Editing a Minibinder Against a Bacterial Nudix Hydrolase Domain Protein

The target is a bacterial protein containing a Nudix hydrolase domain. Its sequence, which may cover only that domain, is: MSTPSSPDSGPRVERTPAGDDRPRLTCPDCGYIAYENPRIVVGSVPRLGERFLLCRRAIPPRIGYWTLPAGYLELHESTEDGARREAMEEANAALALDGLLAIYNLVHINQVQMIYRARLLDPAVAAGPESQAVGLFVWSEIPWQALAFPSVRWALEHERAAARTPVWLPAGNPEPSGGHGGPHDVG

The site consists mostly of loops, several rich in proline, with a few strand residues alongside. The starting binder is a three-helix miniprotein of 64 residues: NDEFLEFLKKKMYKYMTELFEYYEEKGDKKKLKKLEKLYKKFKKIKTIEEVVELDEKLDEVNPY

This is the structural model for those sequences.
Amino acid sequence: MSTPSSPDSGPRVERTPAGDDRPRLTCPDCGYIAYENPRIVVGSVPRLGERFLLCRRAIPPRIGYWTLPAGYLELHESTEDGARREAMEEANAALALDGLLAIYNLVHINQVQMIYRARLLDPAVAAGPESQAVGLFVWSEIPWQALAFPSVRWALEHERAAARTPVWLPAGNPEPSGGHGGPHDVG
Amino acid sequence: NDEFLEFLKKKMYKYMTELFEYYEEKGDKKKLKKLEKLYKKFKKIKTIEEVVELDEKLDEVNPY
């Protein structure tokens, strides 16, 4: 049985390009070098007063679990534009961004998550195709046991701290006490 | 409807491809064998309920 990731053409041979310090996948036919980089996830913690916007996932992984609007950064867009785009796609949510909330480094899955503070500009939100539902939750209503990924909890808790802090510097990964990495994909 | 099912199957295929790439890079043969079994089930999916059931089983191989 073939796997979906078994390439028959393109970059498939490891070699160290001239002037480089590590092996890269290279096309043996044309010499193209596939430089690989961590995936960048962009997202936000959108607020409307004391309420937080969450999206209930319609797609794998974790169908039916709640997450923040986020997804992979695309070519030719800024991280801010990507965060706005993902909120619009997933929740029909127009945002004003209020700065970077956090950068989470998920090294074990080669992922960097850039999460923004945001204000929801219009309460008329609606689930996009990747969402079963969207909801505006006050803190006590947040479905903590049904959050899709650990980083959703991290971001919600960091936003609450940021709201109490006159000058917020972006947060990072919570200090682990033997914990393991967060989600690999939110989009 | 059939369009939504095909949409979900496309998304699940993309996600499973990422999982295969991830565990091939790590050399985790145990996880790759579990993924191969789940991929066999994926190819037989005909209903949205079956997509949801397979998604729940993917927790066994999710890296978070």

The binder's first and third helices meet the target loop running from Ile59 to Ile63. The first helix also reaches target Pro129 and Glu130, Arg39, His108 and Ile109, and the N-terminal stretch around Pro4. The binder's C-terminal tail lies by target Ile109 and Phe149.

Nothing here is measured; all structures and outcomes are computed predictions. Each mutant is made from, and compared with, the best design so far, called the template.

Mutant 1. N62M does essentially nothing to predicted binding. Asn62, in the binder's tail, only grazes target Pro61 and Arg62, whereas methionine lies against target Arg62 and Phe149. A flexible nonpolar chain is a reasonable partner for an aromatic ring, but the added contact brings no clear benefit. The starting design remains the template.

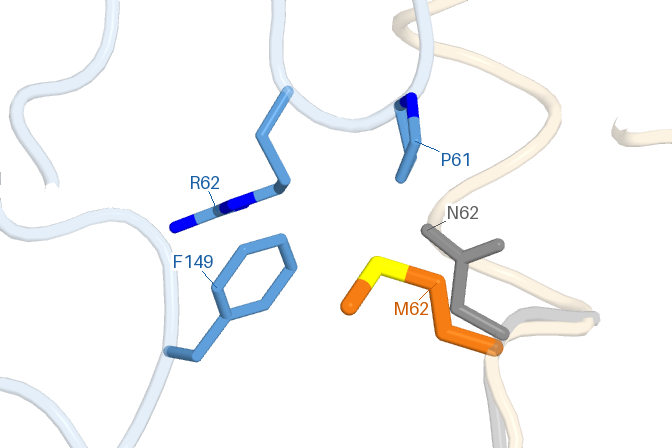
N62M is shown near target Pro61, Arg62 and Phe149, with the old side chain gray, the new one orange and target residues blue. Dashes in these pictures mark polar contacts in a single prediction; the discussion ignores those that don't recur across predictions.

Mutant 2. With P63I present, the binder's hold on the target is expected to tighten. Both the old and new tail residues rest on target Ile109, but isoleucine adds a hydrogen bond from its backbone to target His108. Proline has no amide hydrogen and restricts the chain's shape, so replacing it plausibly frees the backbone to bond while preserving the nonpolar contact. P63I is carried forward.

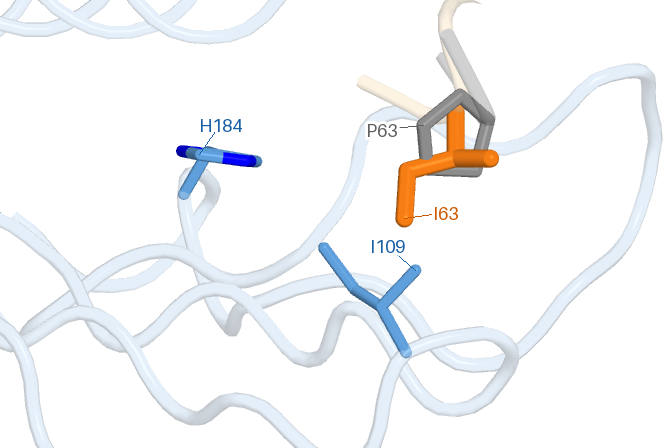
P63I is shown with target Ile109 and His184.

Mutant 3. The model says K14G+D55F greatly weakens the interface. In the template, Lys14 of helix 1 only brushes target Tyr72. Asp55 of helix 3 nestles against target Pro60, Pro61 and Ile63 and hydrogen-bonds to the backbone of target Arg62 and Ile63. The mutant cannot be placed reliably, so its contacts are unknown. Phenylalanine is bulky and cannot accept those bonds, which makes D55F the likelier cause, although glycine may also destabilize helix 1. Neither edit is kept.

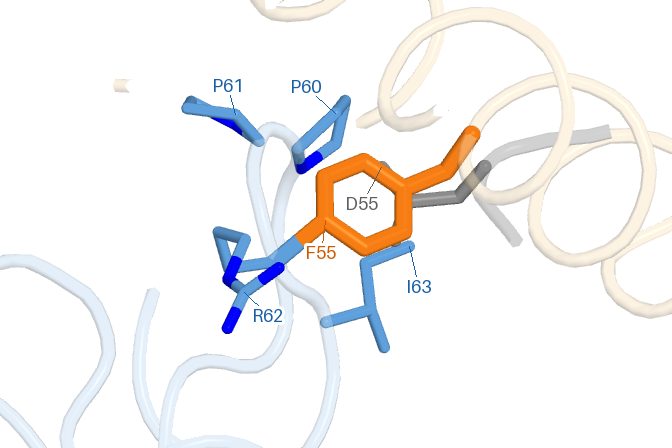
D55F is shown beside target Pro60, Pro61, Arg62 and Ile63.

Mutant 4. After F4R+K26R, the binder is predicted to hold on more tightly than the template does. The edits lie at opposite ends of helix 1. Binder Phe4 scarcely reaches target Ala58 and Pro129, and Lys26 has no lasting partner. The new Arg4 hydrogen-bonds to the target backbone at Pro129, and Arg26 does the same at His108. Arginine's long reach and multiple donors suit exposed loop carbonyls, though the gain cannot be assigned to either edit alone. Both enter the template.

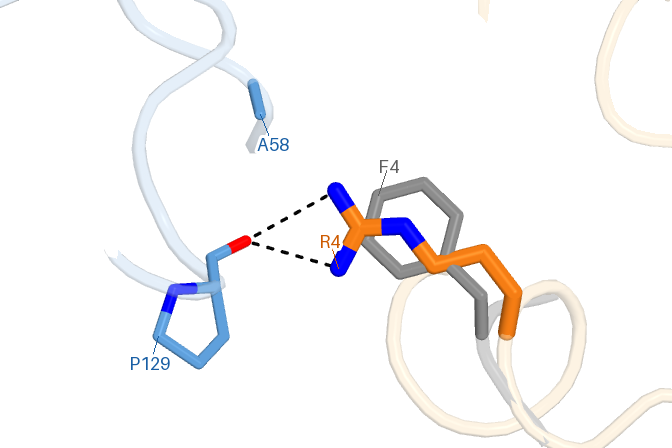
F4R is shown with target Ala58 and Pro129.

Mutant 5. Against the template, Y39F+N62M likely loses on predicted binding. Tyr39 of helix 2 touches target Pro4, and phenylalanine does not maintain that contact. Binder Tyr13 and Phe20 also leave Pro4, and binder Glu18 loses its hydrogen bond to target Tyr72. New packing in the tail, of Met62 on target Arg62 and Phe149 and of Tyr64 on target Pro150, does not compensate. Since N62M alone is neutral in the starting design, suspicion falls on Y39F. The template stands.

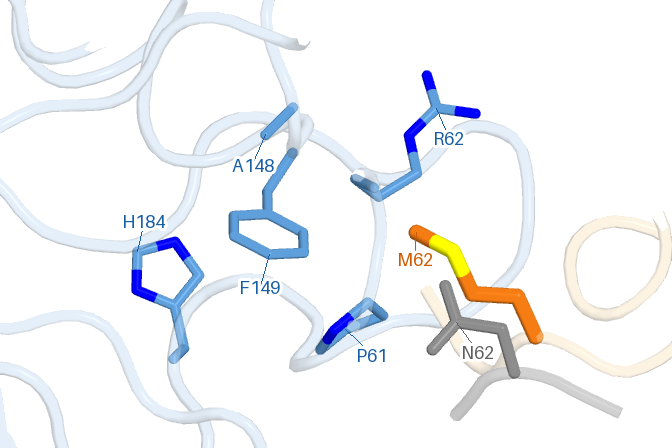
N62M is shown among target Pro61, Arg62, Ala148, Phe149 and His184.

Mutant 6. What R4F+D59M does to predicted binding is reduce it. Restoring phenylalanine at binder position 4 removes the hydrogen bond to target Pro129. In helix 3, Asp59 forms a salt bridge with target Arg62, which methionine can only lean against. Binder Thr17 also loses contact with target Pro4, and binder Glu24 its hydrogen bond to target Ser5. Each edit removes a polar interaction, and either could explain the decline. Both are dropped.

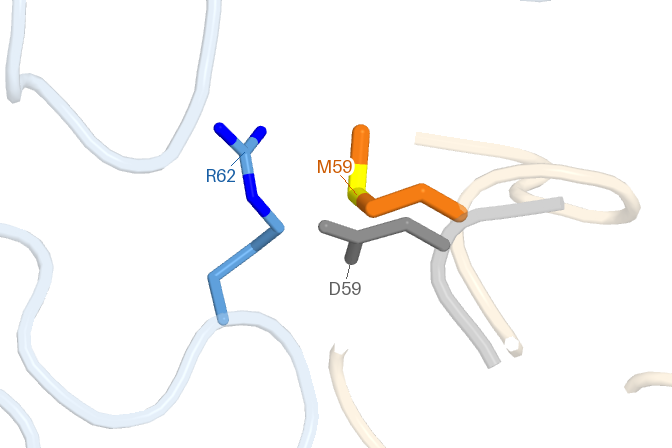
D59M is shown next to target Arg62.

Mutant 7. With Y15Q+E18L in place, the binder's hold is expected to loosen. Both positions are in helix 1. Glutamine still touches target Pro61, but it lacks the aromatic face that tyrosine offers a proline ring. Leucine gives up Glu18's salt bridge to target Arg39 and hydrogen bond to target Tyr72, and finds no stable contact in return. The lost polar pairing is the more visible change, though the two effects are not separated. The template is unchanged.

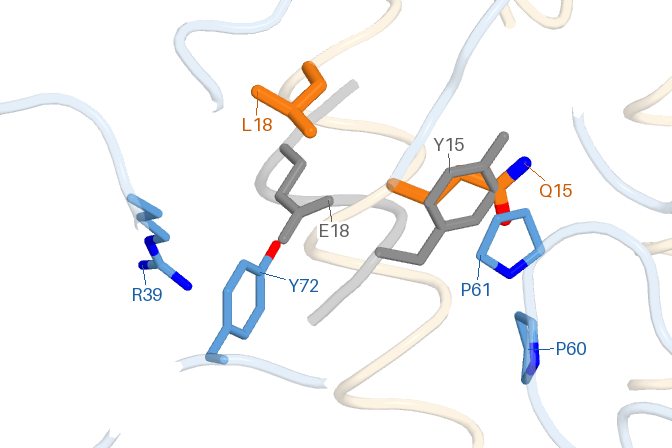
Y15Q+E18L is shown with target Arg39, Pro60, Pro61 and Tyr72.

Mutant 8. According to the model, E25F+D55L severely weakens the interface. Glu25 of helix 1 has no regular partner on the target, whereas binder Asp55 bonds to the backbone of target Arg62 and Ile63. No dependable bound structure emerges for the mutant. Leucine is close to aspartate in size, so this result and mutant 3 together suggest that position 55 needs a hydrogen-bond acceptor. Each mutant carries a second edit, however, so this remains an inference. Neither edit is retained.

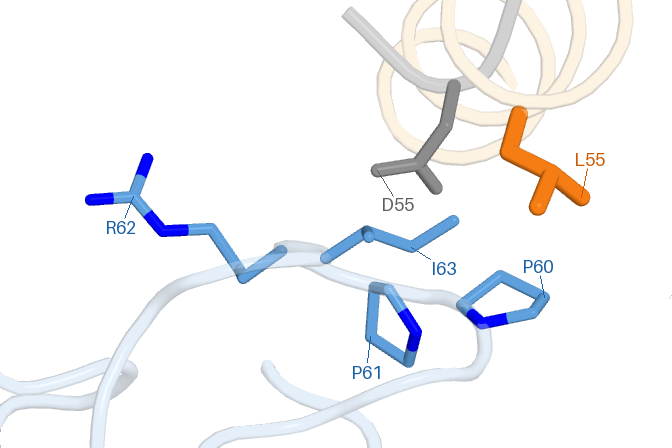
D55L is shown beside target Pro60, Pro61, Arg62 and Ile63.

Mutant 9. After R4W+Y64V, the modelled binder holds on far more loosely than the template does. Tryptophan rests on target Pro129 but lacks arginine's hydrogen bond there. The binder's last residue, Tyr64, hydrogen-bonds to target Tyr72, lies against target Ile109 and Phe149, and bonds through its backbone to target His184. Valine does none of this and merely skims target His180 and Gly181. Elsewhere, binder Phe7 shifts from target Ile59 to Glu130, and binder Thr17 and Glu24 lose target Pro4 and Ser5, respectively. Losing tyrosine's ring and hydroxyl probably matters most, but R4W may contribute. Both edits are discarded.

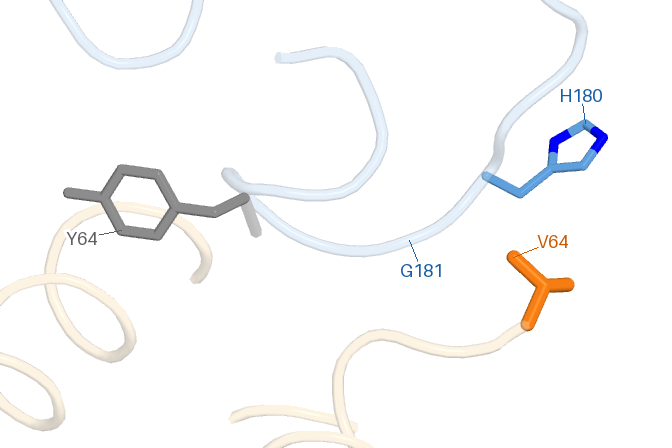
Y64V is shown near target His180 and Gly181, with the old binder laid onto the new pose.

Mutant 10. Y39F alone likely loses to the template on computed binding. As in mutant 5, binder position 39 comes away from target Pro4. Binder Tyr13 also leaves Pro4, and the hydrogen bonds from binder Glu18 to target Tyr72 and from binder Glu24 to target Ser5 disappear. The edit removes only a hydroxyl, so this group on helix 2 may help keep helix 1 and the target's N-terminal stretch aligned. Tyr39 stays.

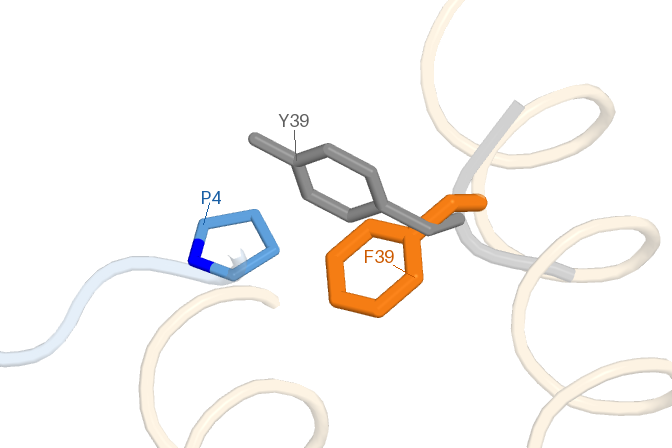
Y39F is shown with target Pro4.

Mutant 11. T17I makes essentially no difference to predicted binding. At this helix 1 position, threonine and isoleucine both sit against target Pro4. Both branch at the beta carbon, and the smaller residue apparently supplies enough surface already. The template keeps Thr17.

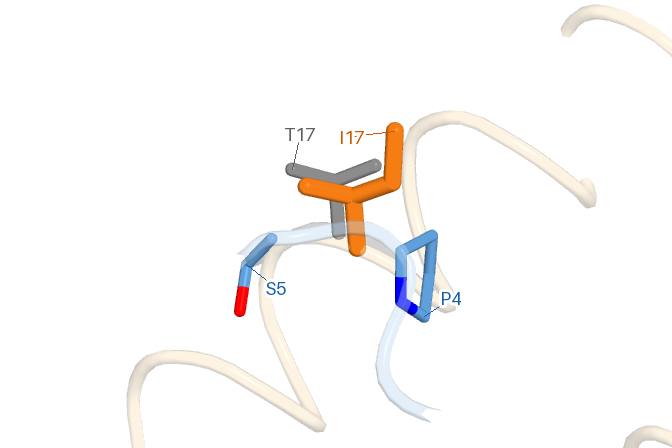
T17I is shown with target Pro4 and Ser5.

Mutant 12. With N62M added to the current template, the binder's hold is expected to stay about the same. Binder Asn62 makes only glancing contact with target Pro61, Arg62, Pro183 and His184, while methionine settles on target Arg62. As in mutant 1, closer packing here seems to add little, and the edit is left out.

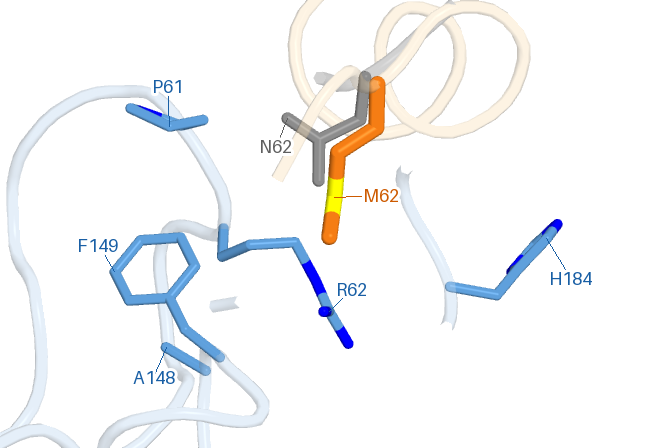
N62M is shown with target Pro61, Arg62, Ala148, Phe149 and His184.

Mutant 13. The model says M12R sharply weakens the interface. Met12 of helix 1 presses against target Pro60, in a largely nonpolar stretch of loop. The mutant yields no trustworthy arrangement with the target, so arginine's contacts cannot be described. This single edit accounts for the loss, probably because it puts a charge where shedding water is costly and no partner repays that cost. Met12 is retained.

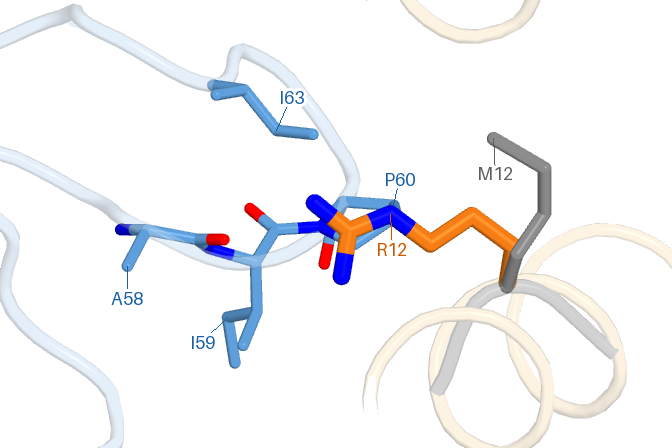
M12R is shown near target Ala58, Ile59, Pro60 and Ile63, with the mutant laid onto the template's pose.

Mutant 14. After N1S+F7W, the binder is predicted to grip the target more tightly than the template does. Neither asparagine nor serine at the binder's N-terminus keeps contact with the target. In helix 1, the template's Phe7 touches target Ile59, while tryptophan spans target Ile59, Pro129 and Glu130. The larger ring bridging two loops is the probable source of the gain, though it is not tested apart from N1S. Both edits are carried forward.

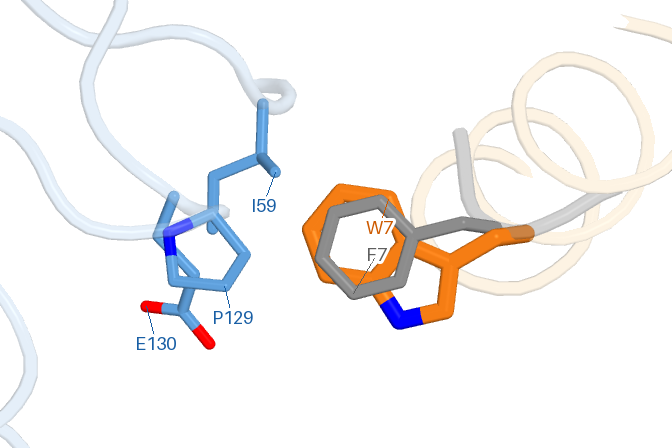
F7W is shown with target Ile59, Pro129 and Glu130.

Mutant 15. Against the template, Y13R likely ties on predicted binding. Tyr13 of helix 1 lies on target Pro4, and arginine makes no persistent contact. This interaction appears dispensable, perhaps because other binder residues also surround Pro4, so its loss alone is unlikely to explain mutant 10. The template keeps Tyr13.

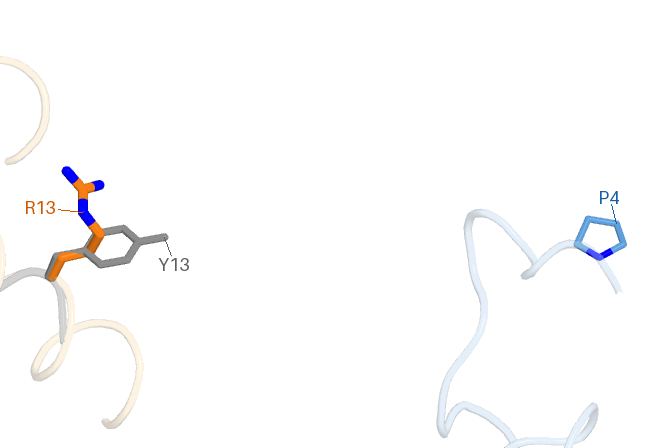
Y13R is shown with target Pro4.

The best design carries N1S+F4R+F7W+K26R+P63I. It is predicted to bind far better than the starting design, and its interface is modelled with confidence. Its sequence is: SDERLEWLKKKMYKYMTELFEYYEERGDKKKLKKLEKLYKKFKKIKTIEEVVELDEKLDEVNIY

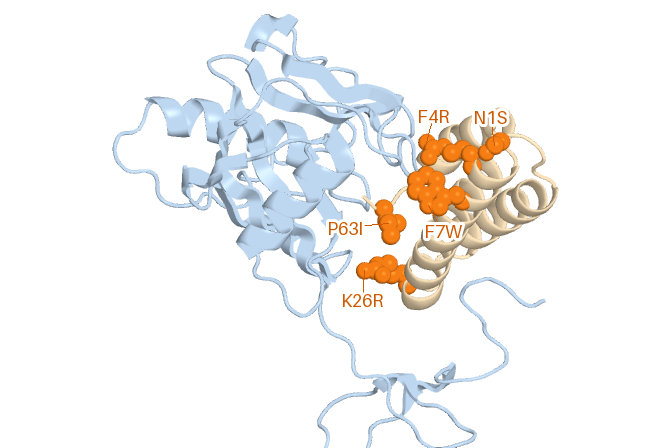
The whole final complex is shown with the target pale blue, the binder pale orange and the side chains that differ from the start as orange spheres.

At the target's Ile59 to Ile63 loop, the predictions favor nonpolar packing combined with well-placed acidic groups. The binder supplies an uncharged Met12 on target Pro60, Tyr15 against both prolines, Asp55 to bond with the loop backbone, and Asp59 opposite target Arg62. Around this center they favor a broad aromatic ring at binder position 7, glutamate at 18 facing target Arg39, and tyrosines at 39 and 64. They also favor hydrogen bonds to the outlying loops, from arginines at binder positions 4 and 26 and from the backbone of an isoleucine at 63. Single edits support the choices at 12, 39 and 63, while the others rest on paired edits and contacts.

The predictions most strongly disfavor arginine at binder position 12 and, judging from paired edits, hydrophobic residues at 55 and valine at 64. They also disfavor removing the hydroxyl of binder Tyr39 or trading the salt bridges for nonpolar side chains. Binder positions 13, 17 and 62 tolerate the edits tried, with no predicted gain in binding.